Scientist: The target is an LTXXQ motif family protein from Salinimicrobium: MVTINKTYKLLLLISIAFLTSAITYSQTRTQPEASQELQEAAKEQVEYWENELSLTAKQSLLMEHKIIEFVFKKDNVIQSNLDKKEKSRQLLELKELENRDMRDILTKPQFDRYLMLQEQKIQQQNTDN

The starting nanobody, numbered sequentially along its chain, is: DVQLVESGGGLVQAGGSLRLSCAASGFTSGYDILYWGRQAPGKGREWVSGILVSTGRTAYASSVKGRFTISRDNAKNTLYLQMNNLKPEDTALYYCAKYDDHDWSKEYWGQGTQVTVSS

Co-folded model of the target and the binder:
Amino acid sequence: MVTINKTYKLLLLISIAFLTSAITYSQTRTQPEASQELQEAAKEQVEYWENELSLTAKQSLLMEHKIIEFVFKKDNVIQSNLDKKEKSRQLLELKELENRDMRDILTKPQFDRYLMLQEQKIQQQNTDN
Amino acid sequence: DVQLVESGGGLVQAGGSLRLSCAASGFTSGYDILYWGRQAPGKGREWVSGILVSTGRTAYASSVKGRFTISRDNAKNTLYLQMNNLKPEDTALYYCAKYDDHDWSKEYWGQGTQVTVSS
Repeated sequence: MVTINKTYKLLLLISIAFLTSAITYSQTRTQPEASQELQEAAKEQVEYWENELSLTAKQSLLMEHKIIEFVFKKDNVIQSNLDKKEKSRQLLELKELENRDMRDILTKPQFDRYLMLQEQKIQQQNTDN
Repeated sequence: DVQLVESGGGLVQAGGSLRLSCAASGFTSGYDILYWGRQAPGKGREWVSGILVSTGRTAYASSVKGRFTISRDNAKNTLYLQMNNLKPEDTALYYCAKYDDHDWSKEYWGQGTQVTVSS
């Protein structure tokens, strides 16, 4: 019954397109790079967190890395042949891992606010539906 | 084995410039952030500048922003730090490093290269 967050669903769809482009680029001698669309989406997400959490330059760089890393990991689960129940379980696991990594980047007050803002988004989406 | 070898340090007068290099070998998948740190005698480590390989995004500590430039040569797997308008406060052992992609308590770094800025 839970309505999927429109922003989350849109980011997942954009991630699928970016992964296809990134796979094409991985045939070069250099390390794989995120597609331009993923880079722009990750930058927008980091700018949001910079404003809400007052990130240092180091924190912003590390957070951008983790956002991109977990976009790829979530997309791998979504594109897999696993059934719906197992996909949901693995996506929840990835969310827990992402939160752990953000806790290591952020101070305690920043991390508490990070979690609060994410929960507010989910509650707002459920109320509007 | 990941190995990082720094070079390009030396003695320079205040206002001068140096370019540090970091040659990386033993590269593993998931190697995605490279950074420069420094440590002055009797002080803790200071994060100086980093680059996110997947996006090319750079970041600088406020103490060096506008004077230092980080860059990377993909073909040579080499990280650079161009240091301009050097100050005596920049005197330190400079090292390049990377975080482990899956265990943030694990870092790989080199032995460092000494930079000494005389007044």

Colleague: All structures and binding effects here come from computational prediction, not from laboratory measurement.

Scientist: The first design swaps D101Y and W104P in the binder's CDR3. Asp101 has no stable contact, while Trp104 rests against the target's Leu62, His65, Lys66 and Ile105. Would the binder lose grip?

Colleague: Yes, its predicted grip loosens. No reliable bound arrangement emerges, so the contacts cannot say which swap is responsible.

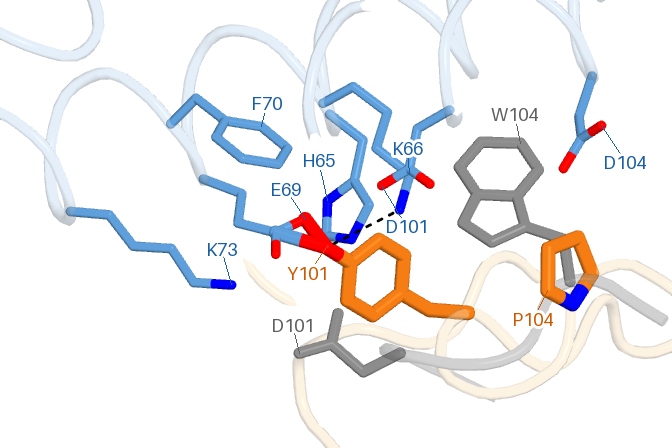
D101Y and W104P, with old side chains gray, new ones orange, and target residues including His65, Lys66 and Glu69 blue. In every panel, a dashed line is a polar contact in that particular model; the text counts only contacts that most of the models share.

Scientist: In CDR2, Gly50 grazes the target's Leu61 and Thr55 meets its Gln39. Could G50F with T55A boost binding?

Colleague: No, predicted binding falls sharply, and the binder cannot be placed with confidence. A bulky ring may not fit where glycine sits, though the threonine's loss could also matter.

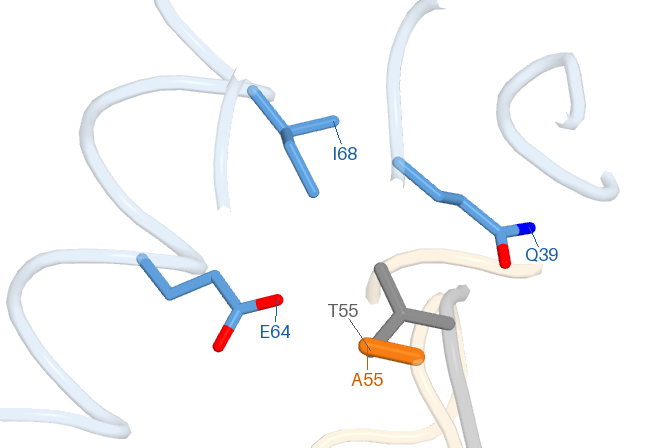
T55A with target residues Gln39, Glu64 and Ile68.

Scientist: In CDR1, Tyr31 brushes the target's Gln31, and Ile33 lies against its Leu62 and His65. Can Y31M with I33W out-bind the parent sequence?

Colleague: No, it is predicted to fall short. The docking is uncertain. Tryptophan may be too large for the isoleucine's place, but the swaps are not separated.

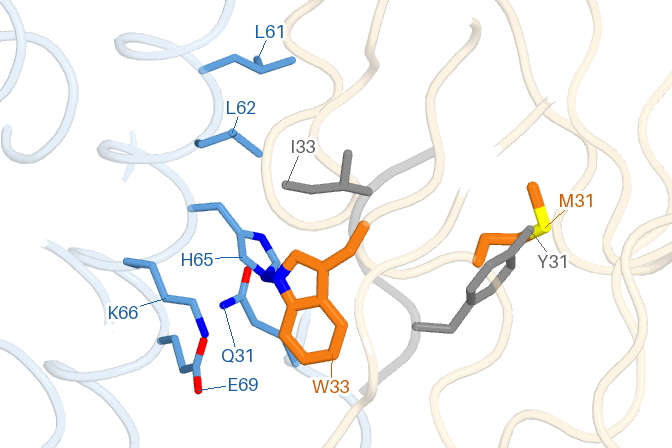
I33W and Y31M with target residues including Gln31, Leu62 and His65.

Scientist: Phe27 in CDR1 has no lasting contact, while Leu52 in CDR2 touches the target's Leu61, Glu64 and His65. Would F27N with L52W loosen the grip?

Colleague: No, the modelled grip stays about the same, so the parent sequence stands. Trp52 keeps those contacts and adds the target's Ile68, but the binder's Arg57 loses its salt bridge to the target's Glu50. Gain and loss may cancel.

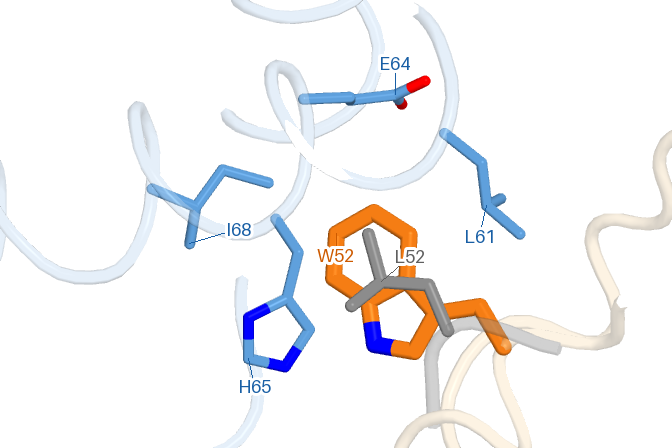
L52W with target residues Leu61, Glu64, His65 and Ile68.

Scientist: Ser54 in CDR2 only skims the target's Pro32, Glu33, Ala34 and Gln39. Could S54R boost binding?

Colleague: No, predicted binding stays level, and the swap is dropped. The longer arginine reaches the target's Phe72, apparently for little net benefit.

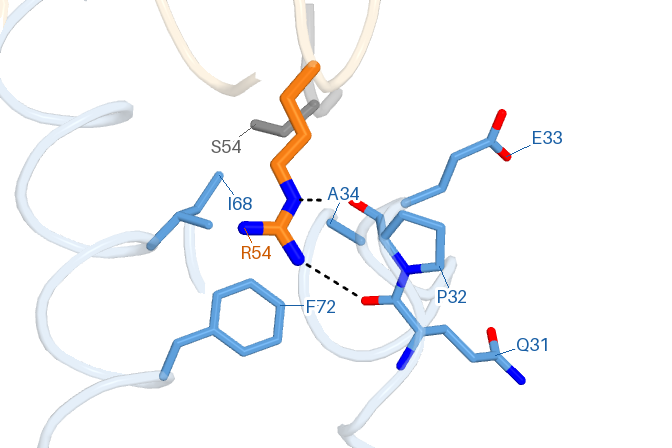
S54R with target residues including Pro32, Glu33 and Phe72.

Scientist: Its neighbour Val53 has no settled contact with the target. Can V53Y out-bind the parent sequence?

Colleague: No, the prediction is a tie, so valine stays. Tyrosine finds no partner either, which probably explains the indifference.

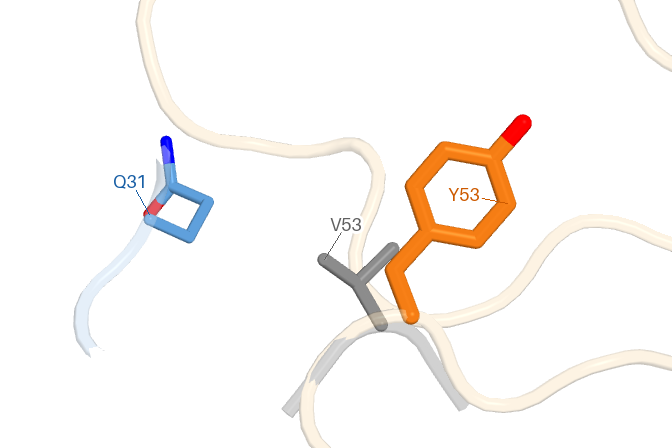
V53Y with target residue Gln31.

Scientist: Now take I33R with S54G, changing the isoleucine on the target's Leu62 and His65 and that lightly touching serine. Would the binder lose grip?

Colleague: Yes, its computed grip loosens, with no dependable complex to inspect. A charge may suit the hydrophobic Leu62 poorly, or glycine may make CDR2 too flexible.

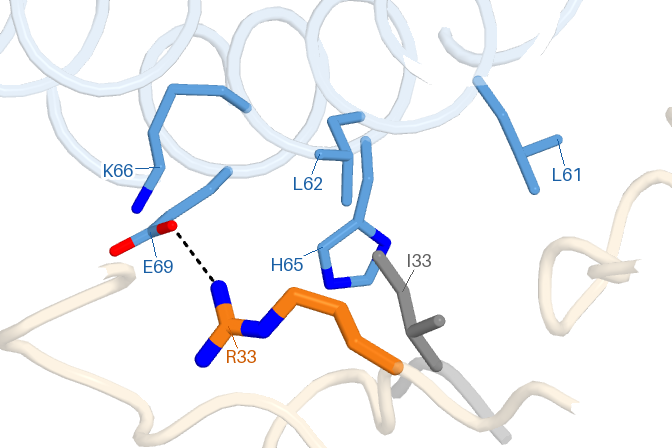
I33R with target residues including Leu61, Leu62 and His65.

Scientist: Could F27N with W104D boost binding? Phe27 has no steady partner, whereas Trp104 covers the target's Leu62, His65, Lys66 and Ile105.

Colleague: No, binding is expected to stay level, and neither swap is kept. The binder's new Asp104 holds none of those contacts, but its Asp101 gains a salt bridge to the target's Lys66, and its framework Trp47 reaches the target's Ala57. These may compensate for the missing ring.

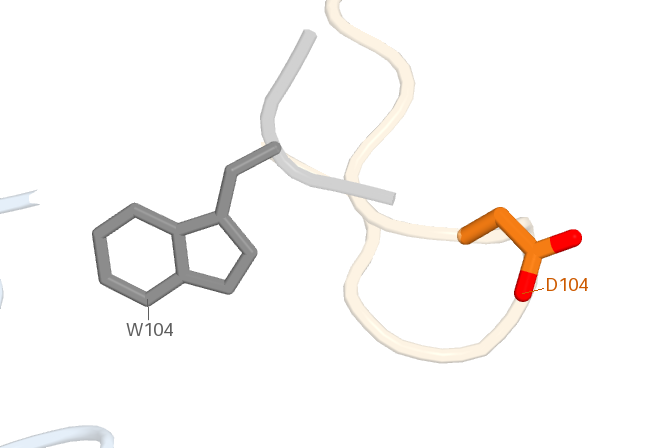
W104D, with the old binder laid onto the new pose.

Scientist: Leu52 sits against the target's Leu61, Glu64 and His65. Can L52Y alone out-bind the parent sequence?

Colleague: Yes, it is predicted to, and it becomes the parent sequence. Tyr52 lies along the target helix at Glu64, His65 and Ile68, and the binder's Thr55 now presses against Glu64 too. A ring with a polar tip plausibly suits this partly hydrophobic, partly polar surface.

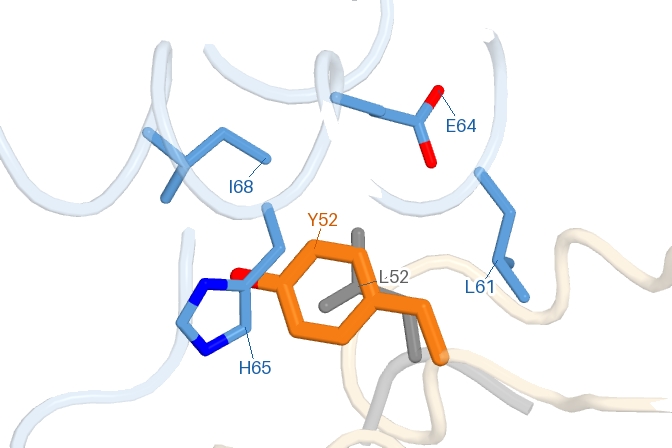
L52Y with target residues Leu61, Glu64, His65 and Ile68.

Scientist: Arg57 in CDR2 forms salt bridges with the target's Glu50 and Glu64, and leans on its Leu61 and Glu64. Would R57N loosen the grip?

Colleague: Yes, the predicted grip weakens. Asn57 makes only a hydrogen bond to Glu64, and the binder's Thr55 loses both its hydrogen bond and its packing there. The cost may come from losing the salt bridges and the threonine's support together.

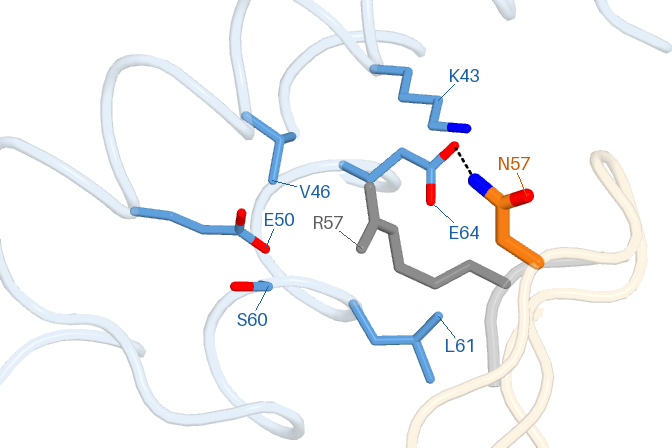
R57N with target residues including Glu50, Leu61 and Glu64.

Scientist: Tyr52 now contacts the target's Glu64, His65 and Ile68. Could Y52F boost binding?

Colleague: No, it reduces predicted binding. Phe52 keeps those contacts and adds the target's Leu61, while the binder's Tyr31 reaches Ile68, so the contacts do not explain the drop. Only the hydroxyl is removed, which suggests it matters, although no hydrogen bond from it is identified.

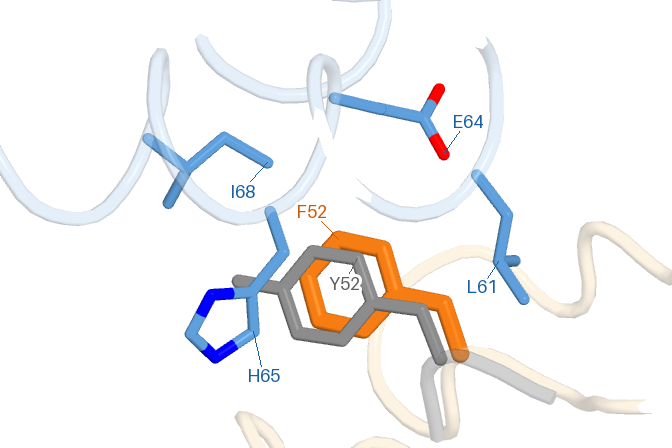
Y52F with target residues Leu61, Glu64, His65 and Ile68.

Scientist: Consider R57S with W104F. Arg57 pairs with the target's Glu50 and Glu64, and Trp104 covers its Leu62, His65, Lys66 and Ile105. Can this design out-bind the parent sequence?

Colleague: Yes, in the prediction it can, and both swaps carry forward. Ser57 hydrogen-bonds to Glu64, and Phe104 stays on Leu62, His65 and Lys66. The smaller ring may fit more comfortably, or serine may leave the binder's Thr55 undisturbed where asparagine does not. Neither swap can be credited alone, but the salt bridges appear dispensable here.

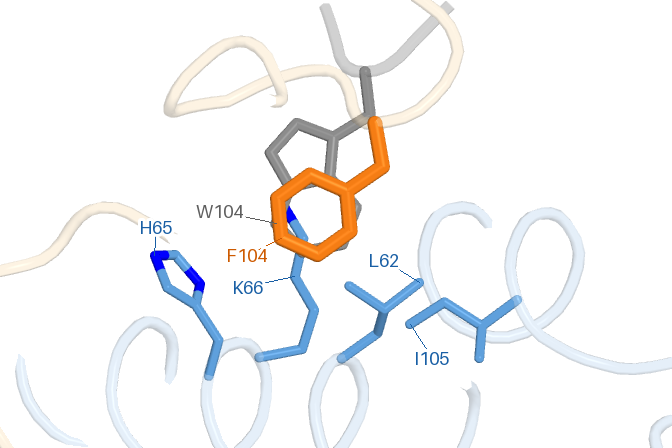
W104F with target residues Leu62, His65, Lys66 and Ile105.

Scientist: Tyr31 now rests on the target's Gln31 and has a backbone hydrogen bond with its His65, while Ser54 grazes its Gln39. Would Y31I with S54T lose grip?

Colleague: No, the computed grip is about the same, so the parent sequence stays. Ile31 has no stable contact, while Thr54 gains a backbone hydrogen bond with Gln39, perhaps an even trade.

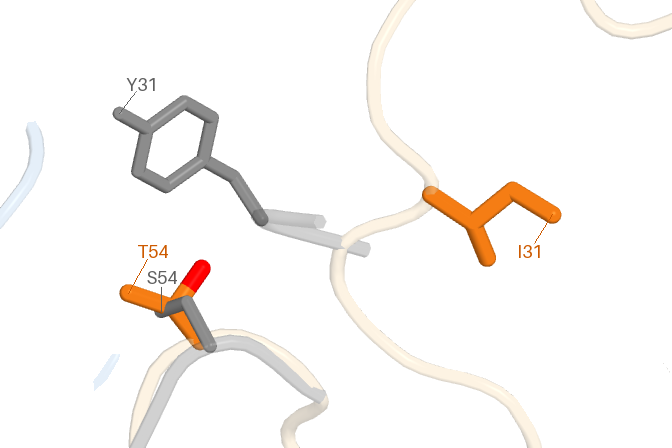
Y31I and S54T, with the old binder laid onto the new pose.

Scientist: The binder's Val53 still has no steady partner, and its Asp101 just brushes the target's His65. Could V53L with D101S boost binding?

Colleague: Yes, predicted binding improves, and both join the parent sequence. Leu53 makes no lasting contact and Ser101 only skims the target's His65 and Glu69, so contacts explain little. Removing a negative charge near Glu69 might help, as might an effect of leucine on loop shape.

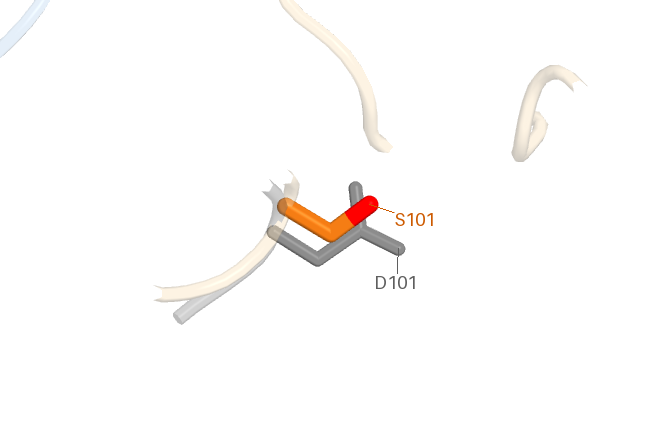
D101S in close-up.

Scientist: In CDR3, Tyr99 touches the target's Leu62, and Phe104 now covers its Leu62, His65, Lys66 and Ile105. Can Y99T with F104P out-bind the parent sequence?

Colleague: No, it is predicted to fall far short. Thr99 hardly reaches Leu62, Pro104 keeps only Lys66, and the binder's His102 loses its backbone hydrogen bond with that lysine. A new salt bridge from the binder's Glu107 to the target's Lys58 does not make up the difference. Stripping both rings from Leu62 probably hurts, and proline may also distort the loop.

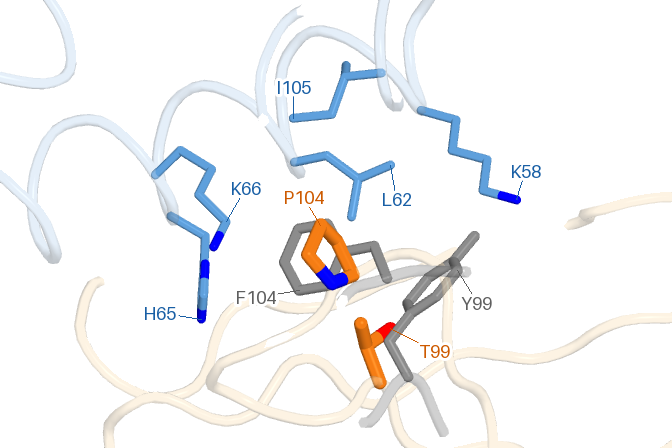
F104P and Y99T with target residues including Lys58, Leu62 and Lys66.

Scientist: Tyr31 now lies on the target's Pro32 and keeps its backbone hydrogen bond with His65, while Tyr99 meets the target's Leu62. Would Y31F with Y99L loosen the grip?

Colleague: Yes, the modelled grip loosens. Leu99 still touches Leu62, but Phe31 has no stable contact. The binder's Trp47 shifts from the target's Leu61 to Ala57, and its His102 loses the bond with the target's Lys66. Either tyrosine may help seat the binder.

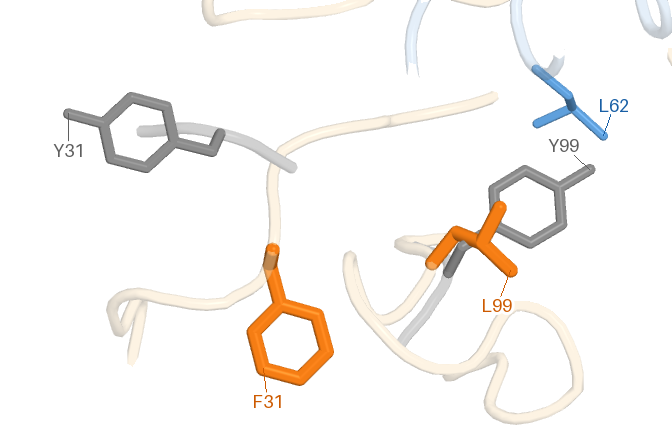
Y31F and Y99L with target residue Leu62, the old binder laid onto the new pose.

Scientist: Which design comes out best overall?

Colleague: The one carrying L52Y, V53L, R57S, D101S and W104F. It is predicted to bind far better than the start, with a confidently modelled interface: DVQLVESGGGLVQAGGSLRLSCAASGFTSGYDILYWGRQAPGKGREWVSGIYLSTGSTAYASSVKGRFTISRDNAKNTLYLQMNNLKPEDTALYYCAKYDSHDFSKEYWGQGTQVTVSS

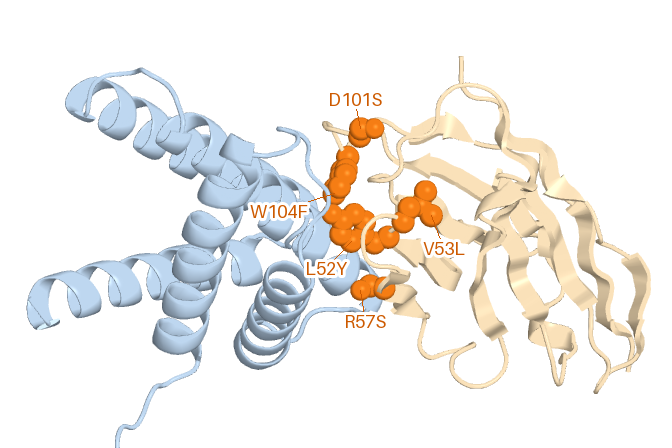
The whole final complex, with the target pale blue, the binder pale orange, and side chains that differ from the start as orange spheres.

Scientist: So what does this target want from a binder?

Colleague: The predictions favor covering the target helix from Ala57 to Ile68 with hydrophobic and aromatic side chains. The binder's Ile33, Tyr99 and Phe104 gather around the target's Leu62, while its Trp47 and Ala59 cover Leu61. The clearest single preference is tyrosine at binder position 52, over both leucine and phenylalanine. Nearby, the small polar Thr55 and Ser57 hydrogen-bond to the target's Glu64, and the binder's Tyr31 and His102 make backbone hydrogen bonds with the target's His65 and Lys66, respectively. Ser57 with Phe104, and Leu53 with Ser101, are supported only as pairs.

In the binder, the predictions disfavor asparagine at 57. On the weaker evidence of paired swaps, they also disfavor bulk at 50, tryptophan or arginine at 33, losing the ring at 99, and proline at 104. Extra contacts alone, as with Arg54 or Phe52, do not ensure better predicted binding.